Designing a nanobody against a TIGR02450 family Trp-rich protein

Good afternoon. The target was a TIGR02450 family Trp-rich protein from Alteromonadales, and the binder was a nanobody. Every structure and every outcome I describe was computed by a prediction model, and none has been tested at the bench.

Target, possibly one domain of the full protein: MTQKNVVNPKHLLHSKWTAQQVVKKQKHFIVVELIVDDDNVVQACDIEAVINQQRQRIDWRLLKDKTVWLPGWK

Starting nanobody, numbered, like the target, straight along the chain: QVQLVESGGGLVQAGDSLRLSCAASGRASLLMVMAWFRQAPGKEREFVAAIDWLEGKPYYADSVRGRFTISKDNAKNTVNLRMNSLKSEDTAIYYCAASLWFTKNLYSLEEQYGYWGQGTQVTVSS

In silico complex, binder last:
């Protein structure tokens, strides 16, 4: 049974996240941009690693996967 | 948990065209980027083309620009590579690659891609 994070796209911008598996010392992230479609539905977000400010675009629903992401900076 | 299966490889003559396809399954609806790389014998694997899954912007290696076209079919989670004016230098194993994340200035680097297919052989005879 896999538990999911509760993710509300209305509150997604500037949310803080911790990667469960640290890669390239990138552990803590902030959502810095939302990507919406023509109907203003959130499709993706840009997350920024705190350590080096590298940005990645992901489907925002990936943040629901508790095996990969924890909400907040842990 | 994305599986990639390439198809369309084969033996062709220089100047011919060939179309490669790569089908993604599993968590494929969450992909942000798909790409093609290739590796000729004794050489490092090199970038060929990529496509931004959400915005549809293509990227090409200089060696293939104007000859190859990458396109996507969102309904089938499939990326295609149309290869025109093939040269013997295009002979390689072609690998499909994909990722659930996209860092656009890294589109040509293998580190961008978390999932890889097994490859399909393209051989261009003189």

The first mutant carried two edits, serine 29 to valine in CDR1 and glutamate 55 to tyrosine in CDR2. Introduce them together and what you got was a large predicted decline in binding, so the starting design stayed the parent. In the parent, Ser29 had no lasting contact with the target, while Glu55 formed a salt bridge with the target's Arg57. With both edits in, the model no longer settled on a trustworthy placement of the binder. Tyrosine carries no negative charge to pair with an arginine, which may be part of the reason, but the edits came as a pair and the loss can't be assigned to either one.

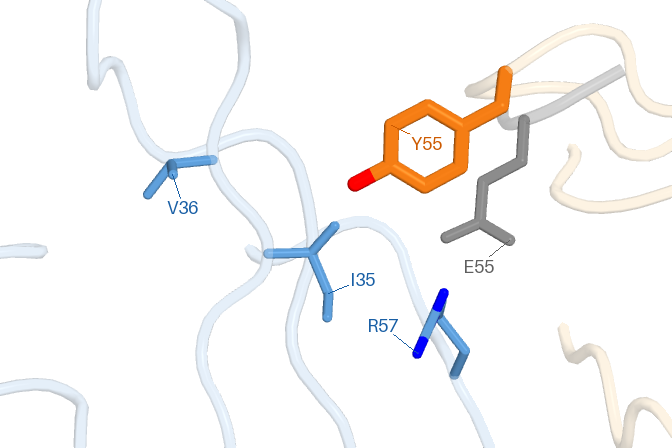
Glutamate 55 to tyrosine, with the old side chain in gray, the new one in orange and the target's Ile35, Val36 and Arg57 in blue. Each close-up shows one of several predicted models, with close polar atoms joined by dashes; only those that persist from model to model count as bonds in the text.

The second mutant, also built on the starting design, combined leucine 30 to proline in CDR1 with tryptophan 101 to phenylalanine in CDR3. Relative to the parent, the pair made the predicted interaction with the target much weaker, and it was dropped. Leu30 had rested against the target's Asp59 and Leu62, and Trp101 had covered Gln56. Neither contact could be followed into the mutant, because no reliable pose came back. Proline is smaller than leucine and restricts the backbone, which could have disturbed CDR1, though the phenylalanine may have contributed just as much.

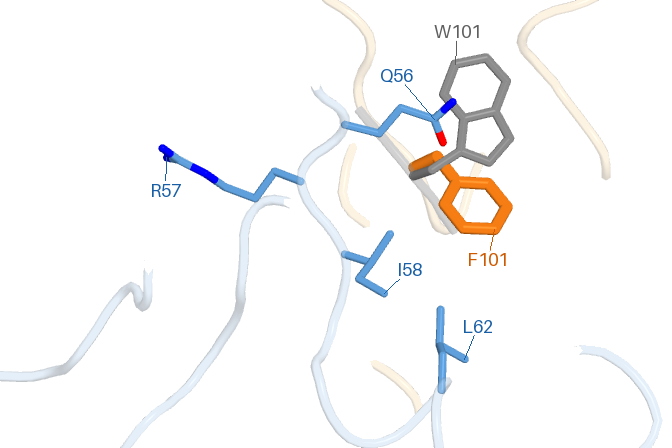
Tryptophan 101 to phenylalanine, drawn with the target's Gln56, Arg57, Ile58 and Leu62.

The third mutant was a single edit at the same CDR1 position, leucine 30 to tyrosine. A note on that one: predicted binding went up, and the mutant became the new parent. Leucine had touched Asp59 and Leu62; tyrosine kept both and added the target's Arg61. There was a price elsewhere, since the binder's Arg27 lost its salt bridge with Asp65 and Leu100 lost its steady contact with Leu62. A likely reason for the net gain is that tyrosine is larger and partly polar, which suits a patch made of an acid, an arginine and a leucine.

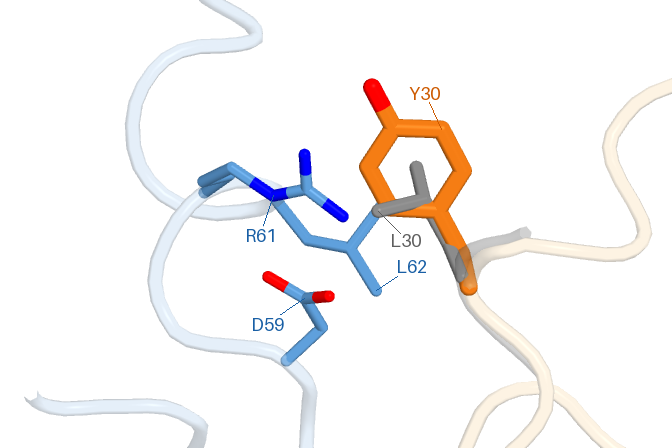
Leucine 30 to tyrosine, beside the target's Asp59, Arg61 and Leu62.

On that parent, the fourth mutant paired tyrosine 30 to asparagine with phenylalanine 102 to serine in CDR3. Introduce these two and what you got was a predicted decline in binding, again a large one, and the parent was kept. Tyr30 had been lying against Asp59, Arg61 and Leu62, and Phe102 had been making a hydrogen bond, backbone to backbone, with the target's Arg57. The model offered no dependable pose for the mutant. Both edits replaced a large aromatic side chain with a small polar one, so lost surface is a reasonable suspect, shared between them.

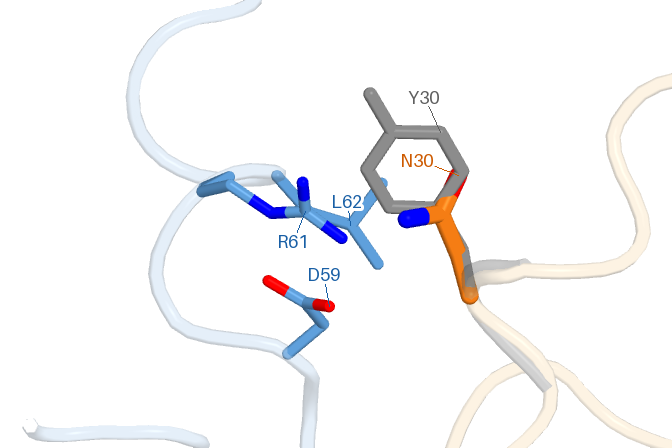
Tyrosine 30 to asparagine, laid onto the parent's pose, with the target's Asp59, Arg61 and Leu62.

The fifth mutant changed one CDR3 residue, threonine 103 to histidine. Relative to the parent, it made the predicted interaction far weaker, and it was not carried forward. Thr103 had been sitting against the target's Gln54. With histidine there, the prediction lost its grip on where the binder belonged, so there was no new contact to compare. Histidine is a good deal bulkier than threonine, and the site may not have had room for it, but that is a guess from size alone.

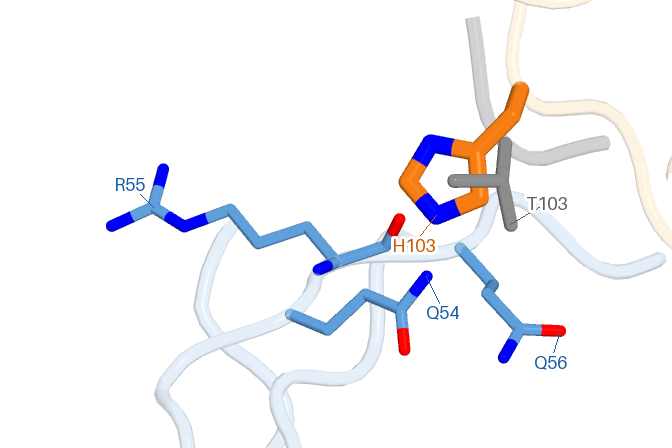
Threonine 103 to histidine, near the target's Gln54, Arg55 and Gln56.

The sixth mutant took two neighbors in CDR3, leucine 100 to tyrosine and tryptophan 101 to tyrosine. A note on the pair: predicted binding went up, and both edits passed into the new parent. Leu100 had made only glancing contact with Arg57, Ile58 and Leu62, whereas Tyr100 lay firmly against Leu62. Trp101 had covered Gln56, and Tyr101 covered Gln56 and Ile58. The salt bridge between the binder's Arg27 and the target's Asp65 also came back. Tyrosine can cover greasy and polar neighbors alike, which probably helped, though nothing here separates one tyrosine from the other.

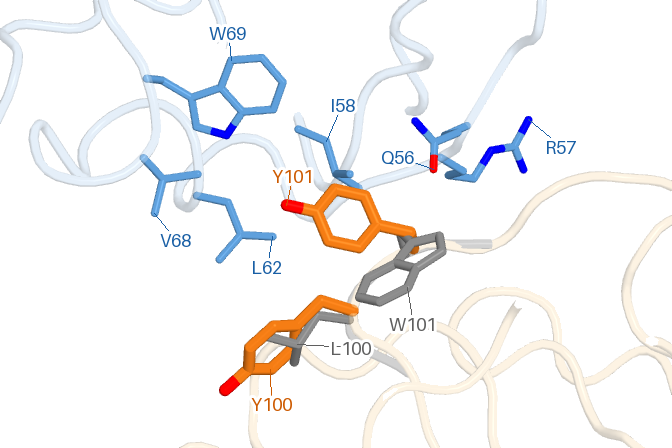
Leucine 100 to tyrosine and tryptophan 101 to tyrosine, with the target's Gln56, Arg57, Ile58, Leu62, Val68 and Trp69.

The seventh mutant, on this tyrosine-bearing parent, joined phenylalanine 102 to threonine with glutamate 111 to tryptophan, both in CDR3. Introduce them and what you got was a large predicted decline in binding, so the parent held its place. The backbone hydrogen bond from position 102 to Arg57 was still there with threonine. Glu111 had only grazed the target's Lys24, and Trp111 had no lasting contact at all. Swapping an acid for a neutral side chain near a lysine may have hurt, as may losing the phenylalanine ring, but the contacts that changed look too minor to account for so big a drop.

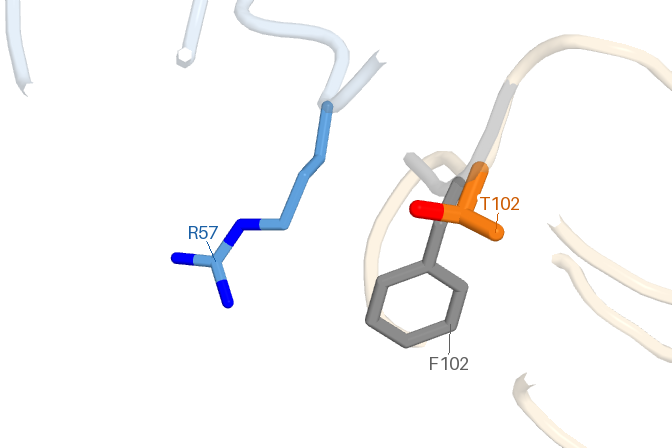
Phenylalanine 102 to threonine, beside the target's Arg57.

The eighth mutant was a single edit, tyrosine 101 to phenylalanine. Relative to the parent, it made the predicted interaction weaker, and it was set aside. The listed contacts were the same before and after: both side chains rested on Gln56 and Ile58. What phenylalanine lacks is tyrosine's hydroxyl, so that polar group may matter at this spot, although the contacts themselves don't show how.

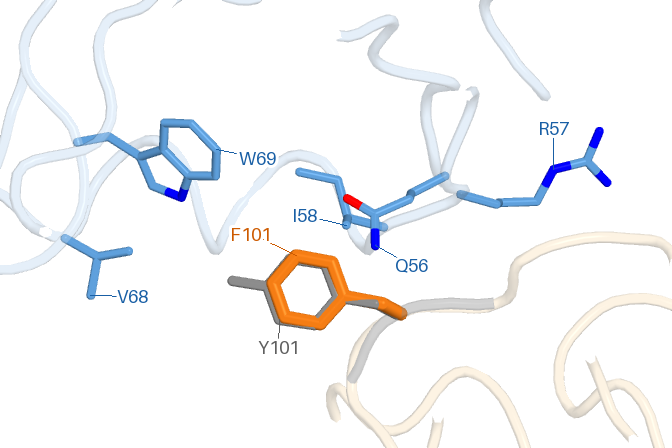
Tyrosine 101 to phenylalanine, with the target's Gln56, Arg57, Ile58, Val68 and Trp69.

The ninth mutant repeated that edit and added its neighbor: tyrosine 100 to leucine together with tyrosine 101 to phenylalanine. A note on the combination: predicted binding went down, and by a large margin, so the parent stayed. Leu100 gave up the firm contact with Leu62 for passing touches on Arg57, Ile58 and Leu62. Phe101 kept Gln56 and Ile58, and Thr103 lost its contact with Gln54. Since phenylalanine 101 alone had cost less, returning position 100 to leucine probably added to the damage, perhaps because leucine offers less surface.

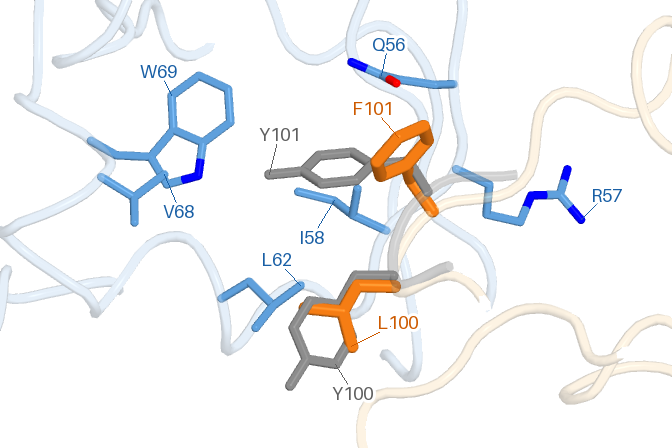
Tyrosine 100 to leucine and tyrosine 101 to phenylalanine, with the target's Gln56, Arg57, Ile58, Leu62, Val68 and Trp69.

The tenth mutant moved to CDR2, with tryptophan 53 to leucine. Introduce it and what you got was a predicted improvement in binding, and leucine 53 went into the new parent. Neither the tryptophan nor the leucine had a steady contact with the target. The recorded change was elsewhere, in CDR3, where Tyr101 now reached the target's Leu62 as well as Gln56 and Ile58. A smaller residue at 53 may have let the binder settle slightly differently, but the edit's effect was indirect and the contacts don't explain it.

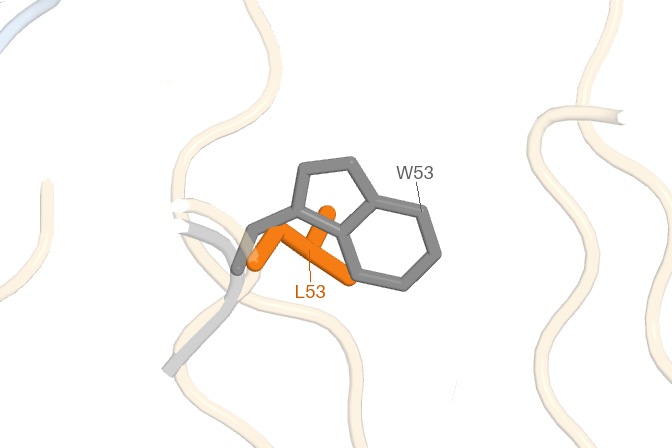
Tryptophan 53 to leucine, where no target residue is close enough to be drawn.

The eleventh mutant combined tyrosine 30 to histidine with phenylalanine 102 to leucine. Relative to the parent, the pair made the predicted interaction weaker, and neither edit was kept. On paper His30 looked well placed: it still covered Asp59, Arg61 and Leu62, and it gained a hydrogen bond to Asp59. Leu102 kept the backbone hydrogen bond to Arg57. So the contacts don't account for the loss. One possibility is that the ring of Phe102 was missed, but the two edits were not separated.

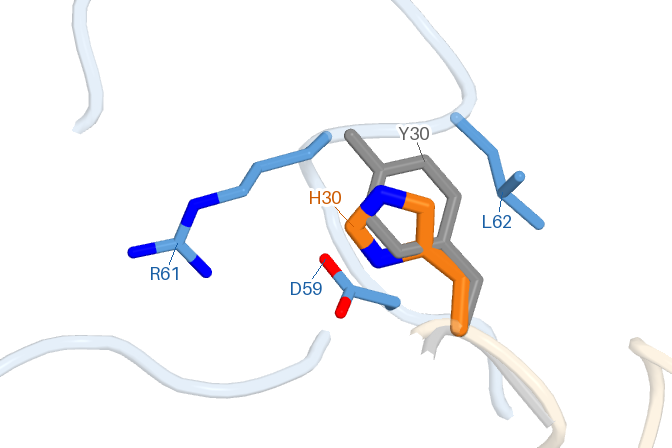
Tyrosine 30 to histidine, with the target's Asp59, Arg61 and Leu62.

The twelfth mutant put aliphatic side chains at two tyrosine positions, tyrosine 30 to leucine and tyrosine 101 to isoleucine. A note on these: predicted binding went down, and the parent was retained. Leu30 held on to Asp59, Arg61 and Leu62. Ile101 kept Gln56 and Ile58 but let go of Leu62. Isoleucine is smaller than tyrosine and has no hydroxyl, which fits the lost contact, though leucine 30 may share the blame.

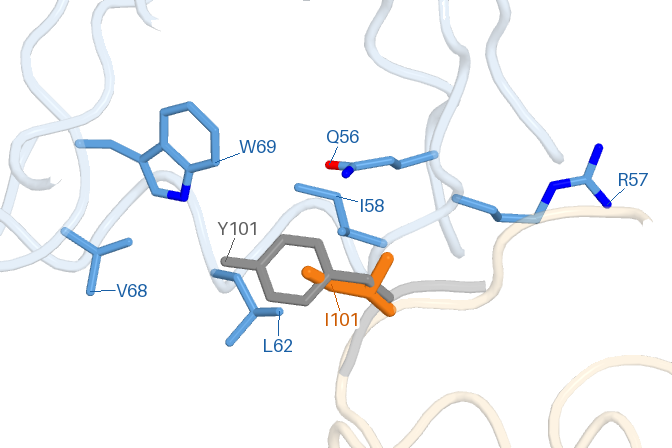
Tyrosine 101 to isoleucine, with the target's Gln56, Arg57, Ile58, Leu62, Val68 and Trp69.

The thirteenth mutant held two CDR3 edits, threonine 103 to asparagine and glutamine 112 to glutamate. Introduce them and what you got was a predicted improvement in binding, and both were carried forward. Asn103 made the same light touches as Thr103, on Gln54, Arg55 and Gln56. Position 112 changed more: the glutamine had no lasting contact, while the glutamate formed a salt bridge with the target's Lys24. Opposite charges pairing up is the natural explanation, even if asparagine's share remains unknown.

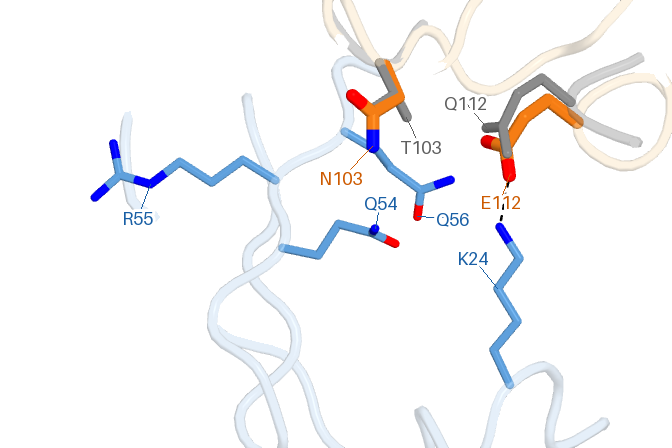
Threonine 103 to asparagine and glutamine 112 to glutamate, with the target's Lys24, Gln54, Arg55 and Gln56.

The fourteenth mutant returned to CDR1 with tyrosine 30 to glutamine. Relative to the parent, it made the predicted interaction neither clearly stronger nor clearly weaker, and the parent kept its tyrosine. Gln30 still lay against Asp59 but no longer against Arg61 or Leu62. That is a visible loss of contact with almost no predicted cost. Glutamine's polar end may suit the neighborhood of Asp59 well enough to compensate.

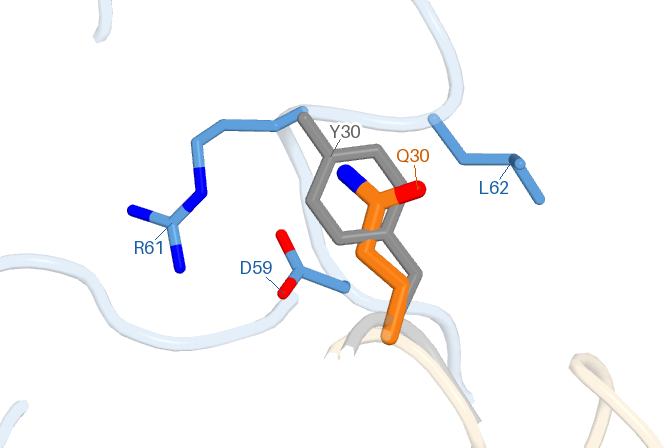
Tyrosine 30 to glutamine, with the target's Asp59, Arg61 and Leu62.

The fifteenth mutant was tyrosine 101 to proline. A note on it: predicted binding went down, and steeply, so the parent was unchanged. Tyr101 had covered Gln56, Ile58 and Leu62; Pro101 kept only Gln56. Proline is small and has no aromatic ring, which fits the loss of the two greasy contacts.

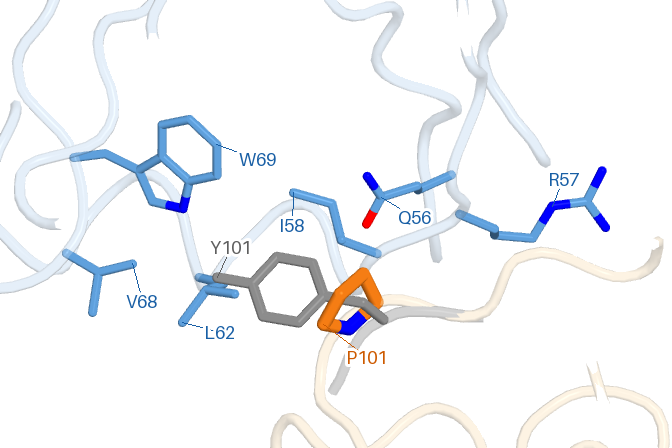
Tyrosine 101 to proline, with the target's Gln56, Arg57, Ile58, Leu62, Val68 and Trp69.

The sixteenth mutant was phenylalanine 102 to valine, this time alone. Introduce it and what you got was a predicted decline in binding, and the parent stood. The backbone hydrogen bond to Arg57 survived, so that bond cannot be what was lost. Valine is smaller and not aromatic, and the phenylalanine ring may do something useful that the listed contacts don't capture.

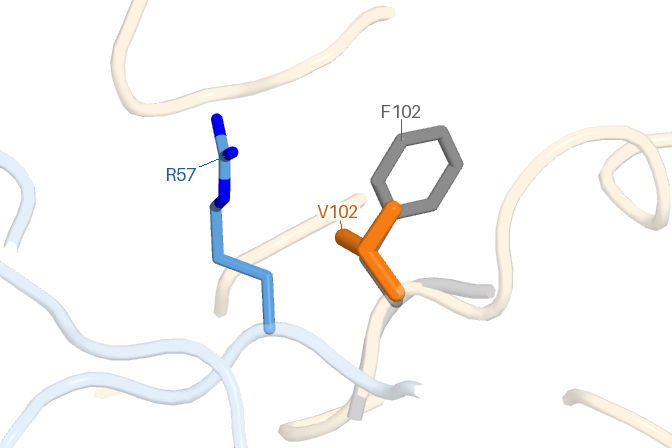
Phenylalanine 102 to valine, beside the target's Arg57.

That was the end of the series, and the parent left standing was the thirteenth mutant. It carried tyrosine 30, leucine 53, tyrosines 100 and 101, asparagine 103 and glutamate 112, and its predicted binding was far better than the starting design's.

Final design: QVQLVESGGGLVQAGDSLRLSCAASGRASYLMVMAWFRQAPGKEREFVAAIDLLEGKPYYADSVRGRFTISKDNAKNTVNLRMNSLKSEDTAIYYCAASYYFNKNLYSLEEEYGYWGQGTQVTVSS

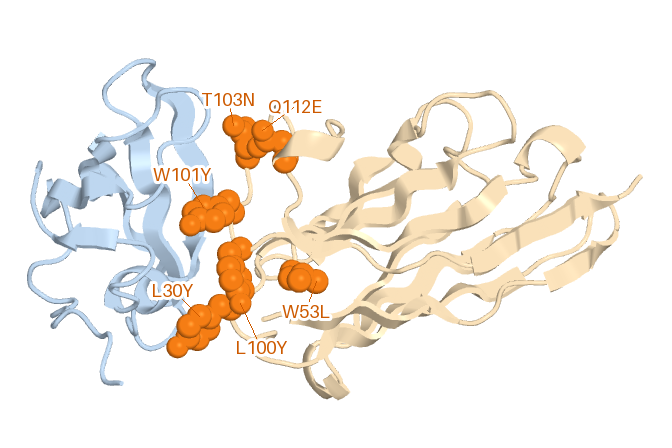
The whole final complex, target in pale blue and binder in pale orange, with the side chains that differ from the start as orange spheres.

So what does this target want from a binder, as far as the predictions go? They favor charge pairs around the edge of a mixed greasy and polar surface. Arg27 pairs with the target's Asp65, Glu55 with Arg57, and Glu112 with Lys24. Keep an acid at 55 and put one at 112, remembering that both positions were only tested alongside a second edit.

In the middle, position 101 wants tyrosine, over Gln56, Ile58 and Leu62. Phenylalanine was worse on its own and proline much worse. Position 100 also seems to want tyrosine, against Leu62, though it was never tested alone. At 30, tyrosine beat leucine in the early parent, but glutamine later did about as well, so a large side chain that tolerates Asp59 seems to be enough. Keep phenylalanine at 102: valine alone was worse, and the pairs containing serine, threonine or leucine all fell too, even where the backbone bond to Arg57 persisted.

Avoid histidine at 103, where threonine and asparagine were both accepted, and prefer leucine to tryptophan at 53, even though that residue doesn't touch the target. Met32 and Leu54 also sit at the final interface, on Arg57, Ile58 and Asp59 and on Ile35 respectively, but they were never varied, so their importance remains open.